The target is a DUF6873 domain-containing protein from Anaerococcus.

Target sequence: MLIISNKSKKEFRDFLDDKKFEYIETIDNPNLDIRIADHPDLSIFILDEENVVIDKAVVDYYKEKISGVNFINGENVEAKYPRDSIYNIYMGSDYFIHNDQTEKNILQFMNKNIYKHYFTRQGYSRCSVVPMGDKILTSDYGIYKTLKDKIEVVLLSEENIPLDGFDNGFLGGTCGFFENTLIFNGNIEKLNSYETIKMEAKKSGIKLLYPNNCDLFDTGSLIFVK

Starting nanobody (VHH), numbered sequentially along the chain: QVQLVESGGGSVQAGGSLRLSCVASGDTSIIRTVGWFRQAPGKEREGVAALNVKSGETYYADSVKGRFTVSLDNAKNTVYLQMNSLKPEDTALYYCAAKRRPPGQNSYDYVWRYWGQGTQVTVSA

Predicted structure:
């Protein structure tokens, strides 16, 4: 099941319907800036196949929509950066990328399960990363520099990604990874980094999936639960 | 299917050393990370150390950093936990565990799927 922003375009919702994806739309988090209150990667973090941490301000909405998982009442976000980013963590197989503002239940999980913290100043770490199986792609130089000697990471060109009310959104906020498939919410073929993304997906045996009839839009990632 | 068997536990005085072994058998090619966990009486099980078998990267809990070392012998399919400067609070049942390579399915499913039976470590004052 997909969790997508309630601001997702009709073309993308139609694309998901045609591909037979089950999805739910977010509810706005009242503690966030209204322009990004719909972003799932600012309120929700998947720990594992059975456990989800969600900002307690909105967790009851998701309890009614999603079954077969345990819900952990997470700390409330705050509207001002960096406290709006406490859920926006990229988790690899045995590490996580974040600043020093990780939500407390998530941090406890990471410590108990010996995930290595690769510290970056970037609080929006999840949406700064395009997941690619065992490797990651990013245009954030701080993330690239920190991880280039630790894991397989590819530096991407900077992109101009629409996000209403902001000068620029994040490429990672347009996508999600599930079952060896990288899904984008719009057409990626105009990206400066398109050929790099295509090549890295082929190298990793990862399927690229996206609609051809709408542009990319930063909607706070595509989150898969179960 | 992967099977993990621990050995090397025992009793030692504070300041002493022990080396635990974890021998993996079965389809070991699917193993990505091997980790050591411990559970003291009345406490929850906690992660102690881990090793990524592909990259060689190692990870340690703060409570053991600088005292414990995890290593791999590929020829023997064996992961070791060298425990130095042992303290009474290191007394616990120690488990070896393994994560598998993702099969190309859910990338958020990084659970410890394979567990050994445990080996007891007792550190006396």
């Amino acid at each position: 099941m997909l969790i997508i922003s309630n601001k997702s375009k009709k073309e993308f919702r139609d694309f998901l319907d045609d591909k037979k994806f089950e999805y739910i739309e977010t509810i706005d988090n009242p503690n966030l800036d209204i322009r990004i209150a719909d972003h799932p990667d600012l309120s929700i973090f998947i720990l594992d196949e059975e456990n989800v941490v969600i900002d307690k301000a909105v967790v009851d909405y998701y309890k009614e929509k999603i079954s077969g998982v345990n819900f952990i009442n997470g700390e409330n976000v705050e509207a001002k950066y960096p406290r709006d980013s406490i859920y926006n963590i990229y988790m690899g197989s045995d590490y996580f990328i974040h600043n020093d503002q990780t939500e407390k239940n998530i941090l406890q999980f990471m410590n108990k399960n010996i995930y290595k913290h690769y510290f970056t100043r970037q609080g929006y770490s999840r949406c700064s990363v395009v997941p690619m199986g065992d490797k990651i792609l990013t245009s954030d130089y701080g993330i690239y520099k920190t991880l280039k000697d630790k894991i397989e990471v590819v530096l991407l060109s900077e992109e101009n990604i629409p996000l209403d009310g902001f000068d620029n959104g994040f490429l990672g906020g347009t996508c999600g990874f599930f079952e060896n498939t990288l899904i984008f919410n719009g057409n990626i073929e105009k990206l400066n980094s398109y050929e790099t993304i295509k090549m890295e997906a082929k190298k990793s045996g990862i399927k690229l999936l996206y609609p051809n009839n709408c542009d990319l839009f930063d909607t706070g990632s595509l989150i898969f639960v179960k | 299917q992967v099977q993990l068997v621990e050995s090397g536990g025992g009793s030692v005085q504070a300041g002493g050393s022990l080396r635990l072994s974890c021998v993996a058998s079965g389809d070991t090619s699917i193993i990505r990370t091997v980790g050591w966990f411990r559970q003291a009486p009345g406490k929850e099980r906690e992660g102690v150390a881990a090793l990524n078998v592909k990259s060689g990267e190692t990870y340690y809990a703060d409570s053991v950093k600088g005292r414990f070392t995890v290593s791999l012998d590929n020829a023997k399919n064996t992961v070791y936990l060298q425990m130095n400067s042992l303290k009474p609070e290191d007394t616990a049942l120690y488990y070896c565990a393994a994560k598998r390579r993702p099969p190309g399915q859910n990338s958020y499913d990084y659970v410890w799927r394979y567990w050994g039976q445990g080996t007891q470590v007792t550190v006396s004052a």

All structures and effects described here come from computation, and none has been measured in an experiment.

The first mutant makes two changes in CDR2 of the starting design, our initial reference: A50D and T58Q. Ala50 rests against target Ile114, and Thr58 just grazes target Lys116. The pair is predicted to be damaging, and the nanobody can no longer be placed reliably. A carboxylate beside the hydrophobic Ile114 seems the likelier cause, although the two mutations are not separated.

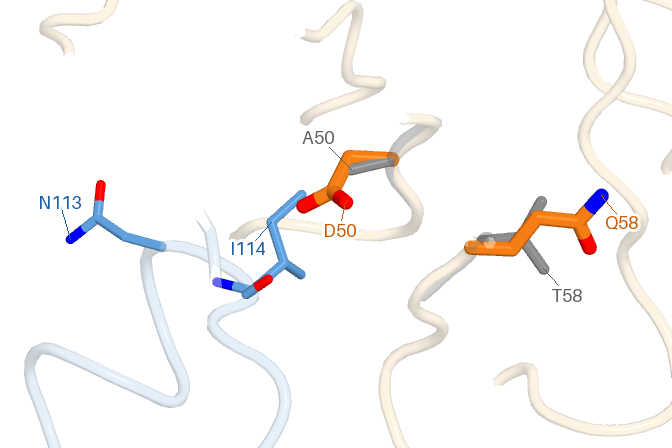
A50D and T58Q near target Asn113 and Ile114, with the mutant laid onto the earlier pose, old side chains in gray, new ones in orange and target residues in blue. Each close-up shows one of several predicted models, with close polar atoms joined by dashes; the text counts only contacts that most of the models share.

Next, E57G in CDR2 is combined with R113K in CDR3. Glu57 forms a salt bridge with target Lys116, while the binder's Arg113 only brushes target Glu49. This mutant is predicted to be severely damaging, with no dependable binding mode. Arginine to lysine keeps the charge at a marginal contact, so suspicion falls on the glycine, which removes a whole side chain from the interface and may loosen the backbone.

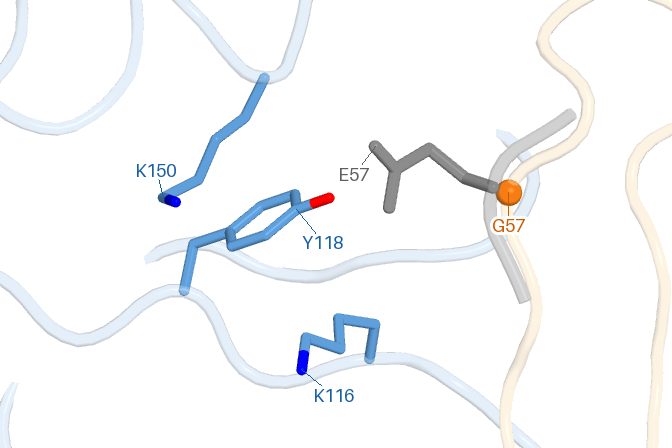
E57G beside target Lys116, Tyr118 and Lys150.

D109P changes CDR3 Asp109, which lies against target Glu49 even though both are negatively charged. The prediction is that it is highly damaging, and no well-defined complex emerges. Proline removes the repulsion, but it also restricts the backbone and lacks an amide hydrogen, so it may not fit the shape of this loop.

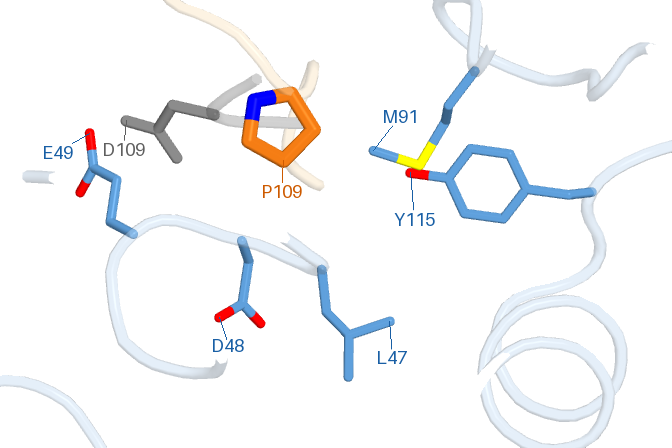
D109P with target Asp48, Glu49, Met91 and Tyr115.

Also in CDR3, S107Y comes with W112Q. Ser107 has no consistent partner, whereas the binder's Trp112 leans on target Ile114. Together they are predicted to be very damaging, leaving the nanobody's position uncertain. Glutamine probably cannot replace the broad indole surface, and tyrosine may be too large for position 107; either could be responsible.

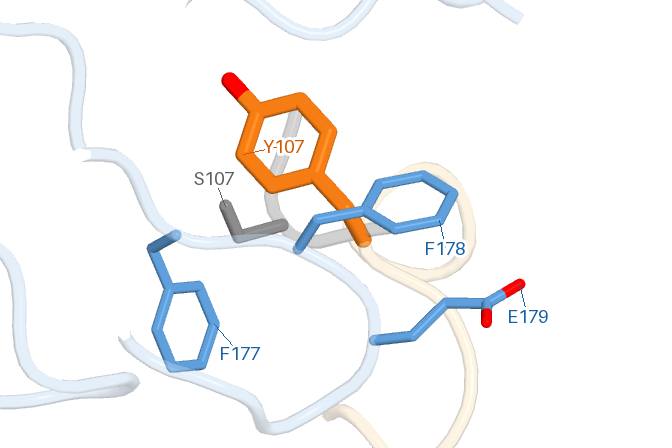
S107Y near target Phe177, Phe178 and Glu179.

K99Y replaces a CDR3 lysine that hydrogen-bonds to the backbone of target Ser93 and to target Tyr115. This single change is predicted to be strongly damaging. There is no trustworthy model of the new contacts, but a rigid ring presumably cannot follow the slender lysine to the target's backbone.

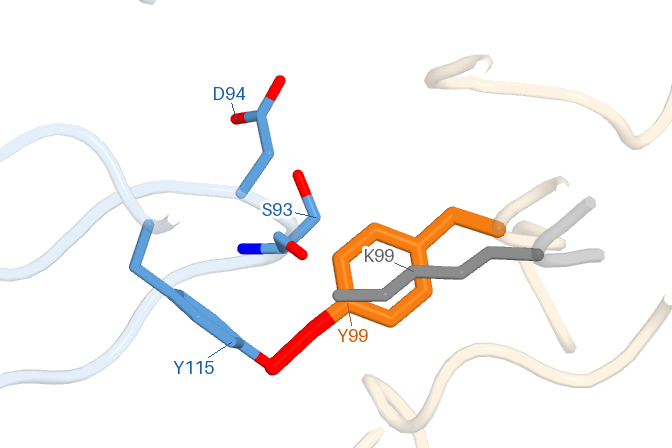
K99Y among target Ser93, Asp94 and Tyr115.

Another mutant pairs K99Y with S107A, changing that same hydrogen-bonding lysine and the unengaged Ser107. It too is predicted to be strongly damaging and yields no convincing complex. K99Y alone is enough to account for this, and alanine at 107 does not rescue it.

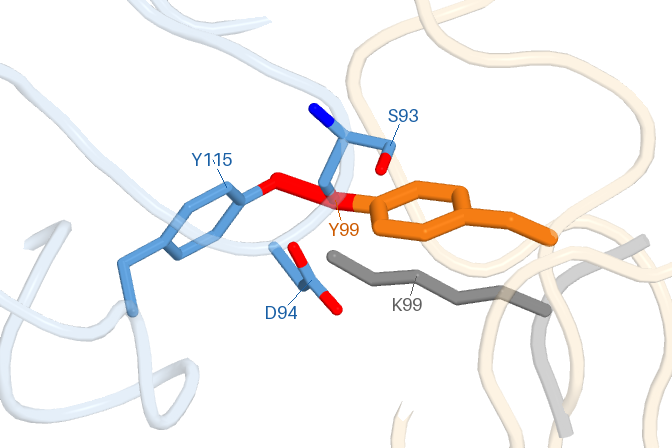
K99Y in the double mutant, with target Ser93, Asp94 and Tyr115.

T33S and Q105T alter CDR1 and CDR3. Thr33 hydrogen-bonds to target Asp94, and Gln105 skims target Phe177, Glu179 and Asn180. The pair is predicted to be tolerated, with essentially no change, so the reference stays. Ser33 keeps the bond to Asp94, and Thr105 makes the same glancing contacts as the glutamine. The methyl group of Thr33 appears to contribute little.

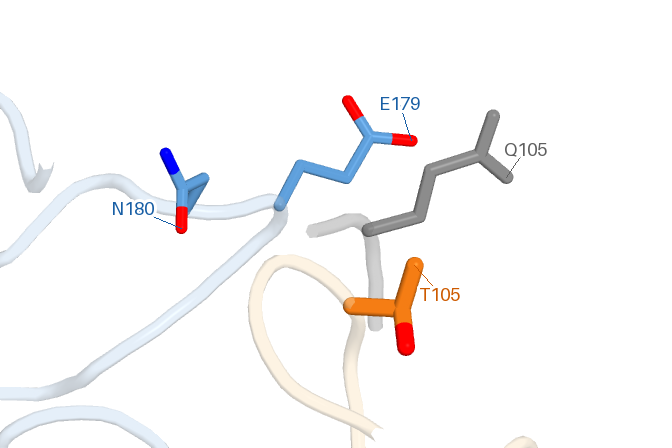
Q105T next to target Glu179 and Asn180.

E57S changes only Glu57, the salt-bridge partner of target Lys116. It is predicted to be severely damaging, and the nanobody finds no reliable orientation. Since serine lacks glycine's unusual flexibility, the simplest reading of both mutants is that a small residue here gives up too much contact. Whether charge or reach matters more cannot be told from them.

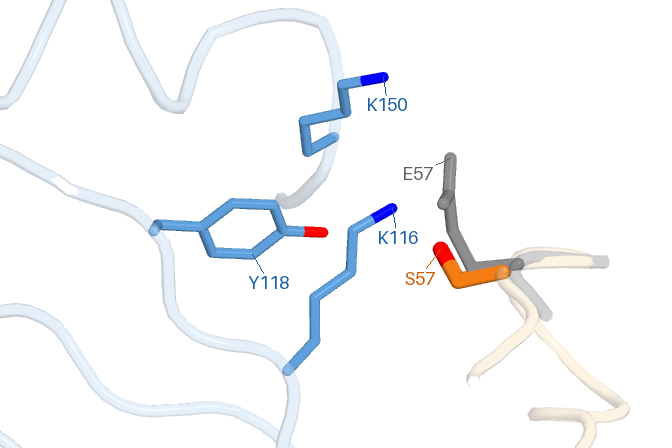
E57S laid onto the earlier pose, near target Lys116, Tyr118 and Lys150.

R32A is then tried with Y110D. In CDR1, Arg32 hydrogen-bonds to target Ser93 and forms a salt bridge with target Asp134; in CDR3, Tyr110 covers Ser93 and bonds through its backbone to target Tyr115. The combination is predicted to be highly damaging, with no credible bound structure. Both mutations strip large side chains from around Ser93, and one adds an acid to an already acidic neighborhood, so either may be at fault.

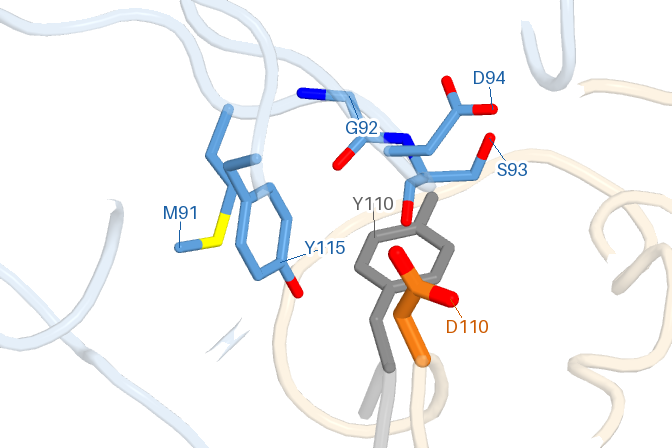
Y110D with target Gly92, Ser93, Asp94 and Tyr115.

Y59M exchanges the CDR2 tyrosine that lies against target Asp94 and Lys116. It is predicted to be strongly advantageous and becomes the reference. Met59 retains the contact with Lys116, while binder Lys99 loses its hydrogen bond to target Tyr115. A flexible, nonpolar methionine may fit the hydrocarbon stem of Lys116 better than a ring does, though the contacts alone do not explain so large a gain.

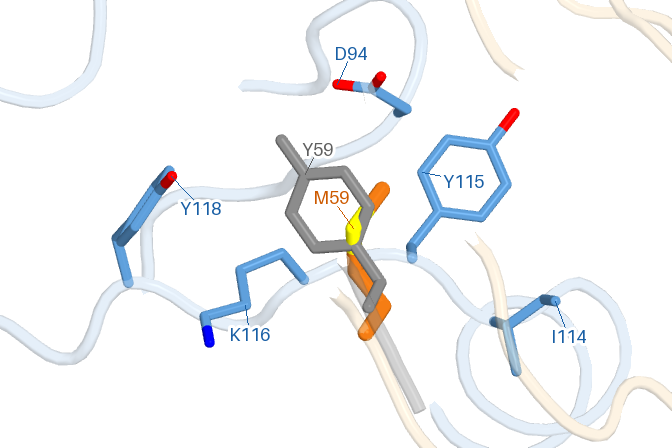
Y59M beside target Asp94, Ile114 and Lys116.

On this background, N106I joins Y110D. In the reference, Asn106 touches target Glu179, and Tyr110 lies over target Gly92 and Ser93. The mutant is predicted to be very damaging and cannot be positioned with confidence. Both mutants carrying Y110D have now fared badly, which suggests that the ring matters against this stretch of the target, although neither tests it alone.

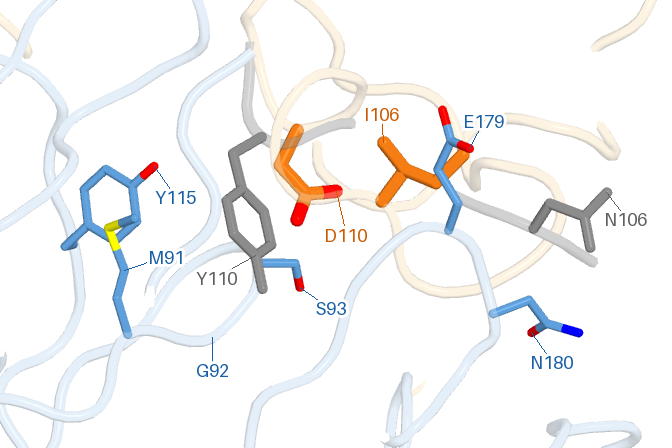
N106I and Y110D laid onto the earlier pose, with target Gly92, Ser93, Glu179 and Asn180.

R32F and S107I revisit Arg32, with its polar links to target Ser93 and Asp134, and Ser107, still without a regular partner. This pair is predicted to be advantageous, and both mutations join Met59 in the reference. Phe32 sits against Ser93, Ile107 settles onto target Gly92 and Ser93, and binder Gln105 gains a hydrogen bond to the Asp134 backbone. Binder Tyr110 gives up its contact with Gly92. Nonpolar cover over this target loop apparently outweighs the lost salt bridge, but the credit cannot be divided between the mutations.

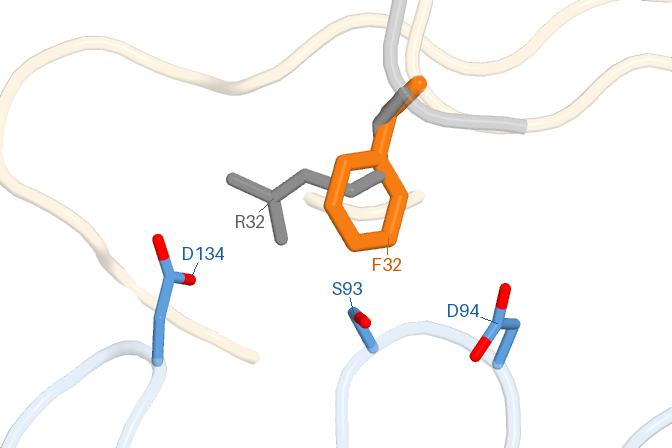
R32F near target Ser93, Asp94 and Asp134.

N106L and W112Y both fall in CDR3. Asn106 now contacts target Phe178, while Trp112 rests on target Asn113 and Ile114 and hydrogen-bonds to the Asn113 backbone. The result is predicted to be severely damaging. The nanobody shifts, Leu106 has no lasting contact, and Tyr112 scarcely reaches Asn113. Binder Lys99 regains target Tyr115 and binder Arg113 pairs with target Glu49, but binder Glu57, Thr58 and Gln105 lose their polar links to target Lys150, Lys116 and Asp134, respectively. Tyrosine probably cannot reproduce the indole's shape and hydrogen-bond geometry, though the leucine may share the blame.

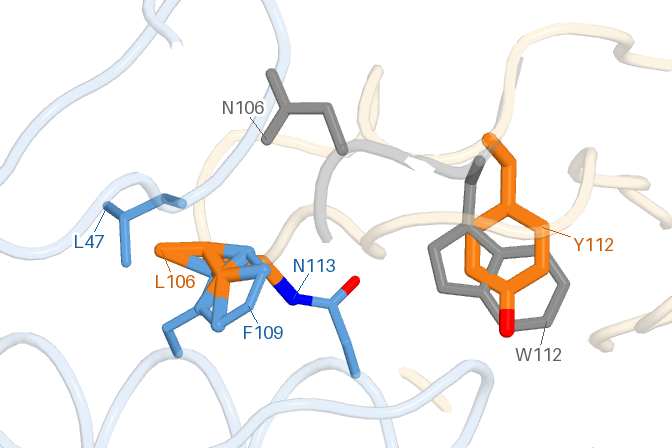
N106L and W112Y, with the old binder laid onto the new pose and target Leu47, Phe109 and Asn113 drawn.

D109N with W112Q changes the aspartate near target Glu49 and the tryptophan on target Asn113 and Ile114. This is also predicted to be highly damaging. Neither new amide holds a contact, and the nanobody moves. Binder Tyr110 now meets Glu49, but Thr58 loses its backbone bond to target Lys116, and Gln105 lets go of target Gly133 and Asp134. Loss of the indole is the likely cause, given the other mutants at 112, and it could mask any benefit from neutralizing Asp109.

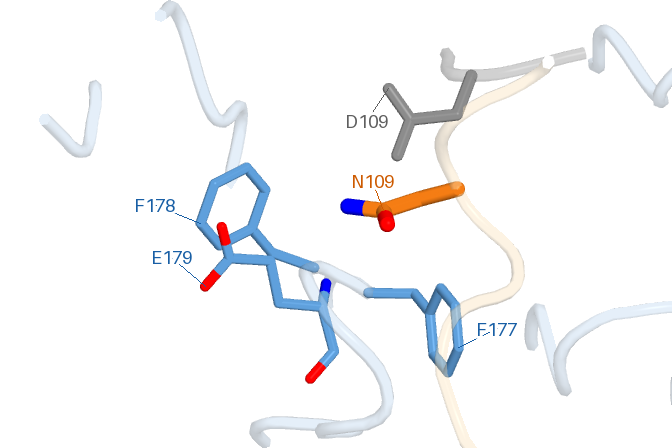
D109N, with the old binder laid onto the new pose, near target Phe177, Phe178 and Glu179.

T33D and N52G replace Thr33 in CDR1 and Asn52 in CDR2, both hydrogen-bonded to target Asp94. They are predicted to be tolerated, about level with the reference, and are not carried forward. Asp33 touches Asp94 despite the like charge, and Gly52 makes no stable contact. Binder Phe32 picks up Asp94, while Gln105 trades its bond to target Asp134 for one to target Asn180, which binder Gly104 releases. These adjustments may compensate, or the bonds to Asp94 may simply be worth little.

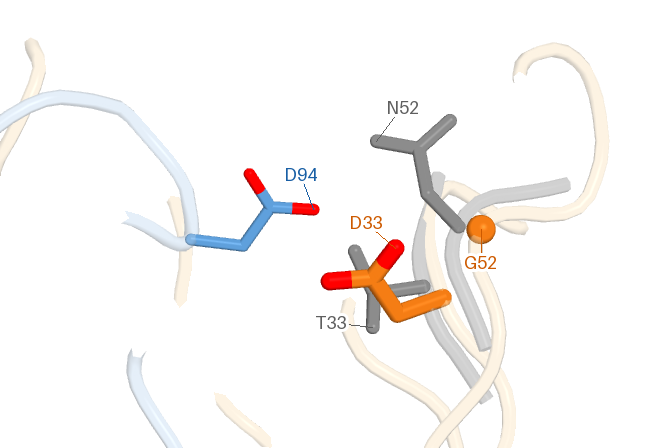
T33D and N52G around target Asp94.

E57I is combined with Y108R. Glu57 forms salt bridges with target Lys116 and Lys150, and Tyr108 in CDR3 lies against target Ile46, Asp48 and Met91. The mutant is predicted to be advantageous and becomes the reference. Ile57 stays against Lys150, while Arg108 keeps the Ile46 contact and hydrogen-bonds to the backbone of target Phe224. Binder Gln105 leaves target Gly133 and Asp134 for Asn180, Ile206 and the Ser204 backbone, and binder Gly104 loses its bond to Asn180. Isoleucine may supply bulk that glycine and serine lack, and arginine offers a nonpolar stem with a hydrogen-bonding tip. It remains possible that a gain from one mutation hides a cost from the other.

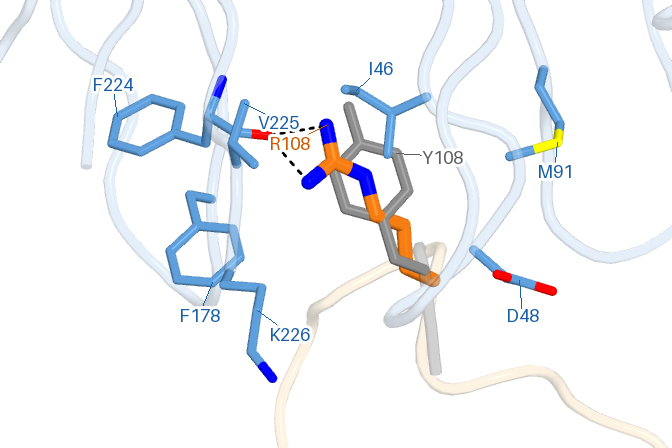
Y108R among target Ile46, Asp48, Met91 and Phe224.

The best design overall carries R32F, E57I, Y59M, S107I and Y108R, and is predicted to be far better than the start, with a confidently modelled interface.

Final sequence: QVQLVESGGGSVQAGGSLRLSCVASGDTSIIFTVGWFRQAPGKEREGVAALNVKSGITMYADSVKGRFTVSLDNAKNTVYLQMNSLKPEDTALYYCAAKRRPPGQNIRDYVWRYWGQGTQVTVSA

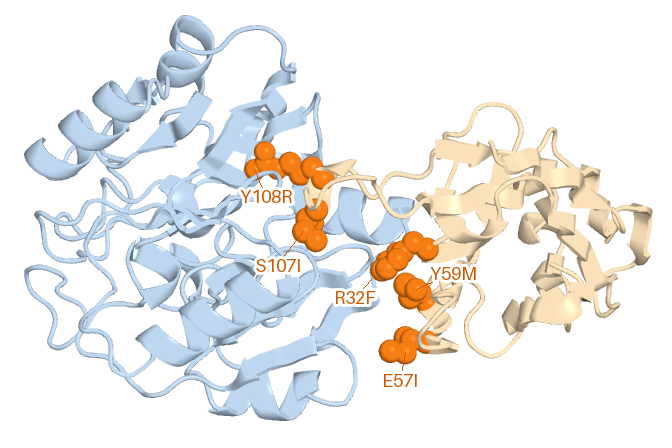
The whole final complex, with the target in pale blue, the binder in pale orange and the side chains that differ from the start as orange spheres.

Against this target, the predictions favor a binder that covers the loop at target Gly92 and Ser93 with nonpolar or aromatic side chains, here Phe32, Ile107 and Tyr110, while Lys99 reaches its backbone. Along target residues 112 to 116, they favor the binder's Trp112 bonded to the Asn113 backbone, a small nonpolar residue at 50 and, most clearly, methionine at 59. Framework Phe37, Glu44 and Gly47 also contact this stretch but are untested. Isoleucine at 57 and arginine at 108 are favored as a pair, meeting target Lys150 and the Ile46 and Phe224 site, whereas the hydrogen bonds to target Asp94 look negotiable.

The predictions argue directly against serine at binder position 57, tyrosine at 99 and proline at 109. On the weaker evidence of double mutants, they also discourage glycine at 57, aspartate at 50 or 110, isoleucine or leucine at 106, and replacing Trp112 with glutamine or tyrosine.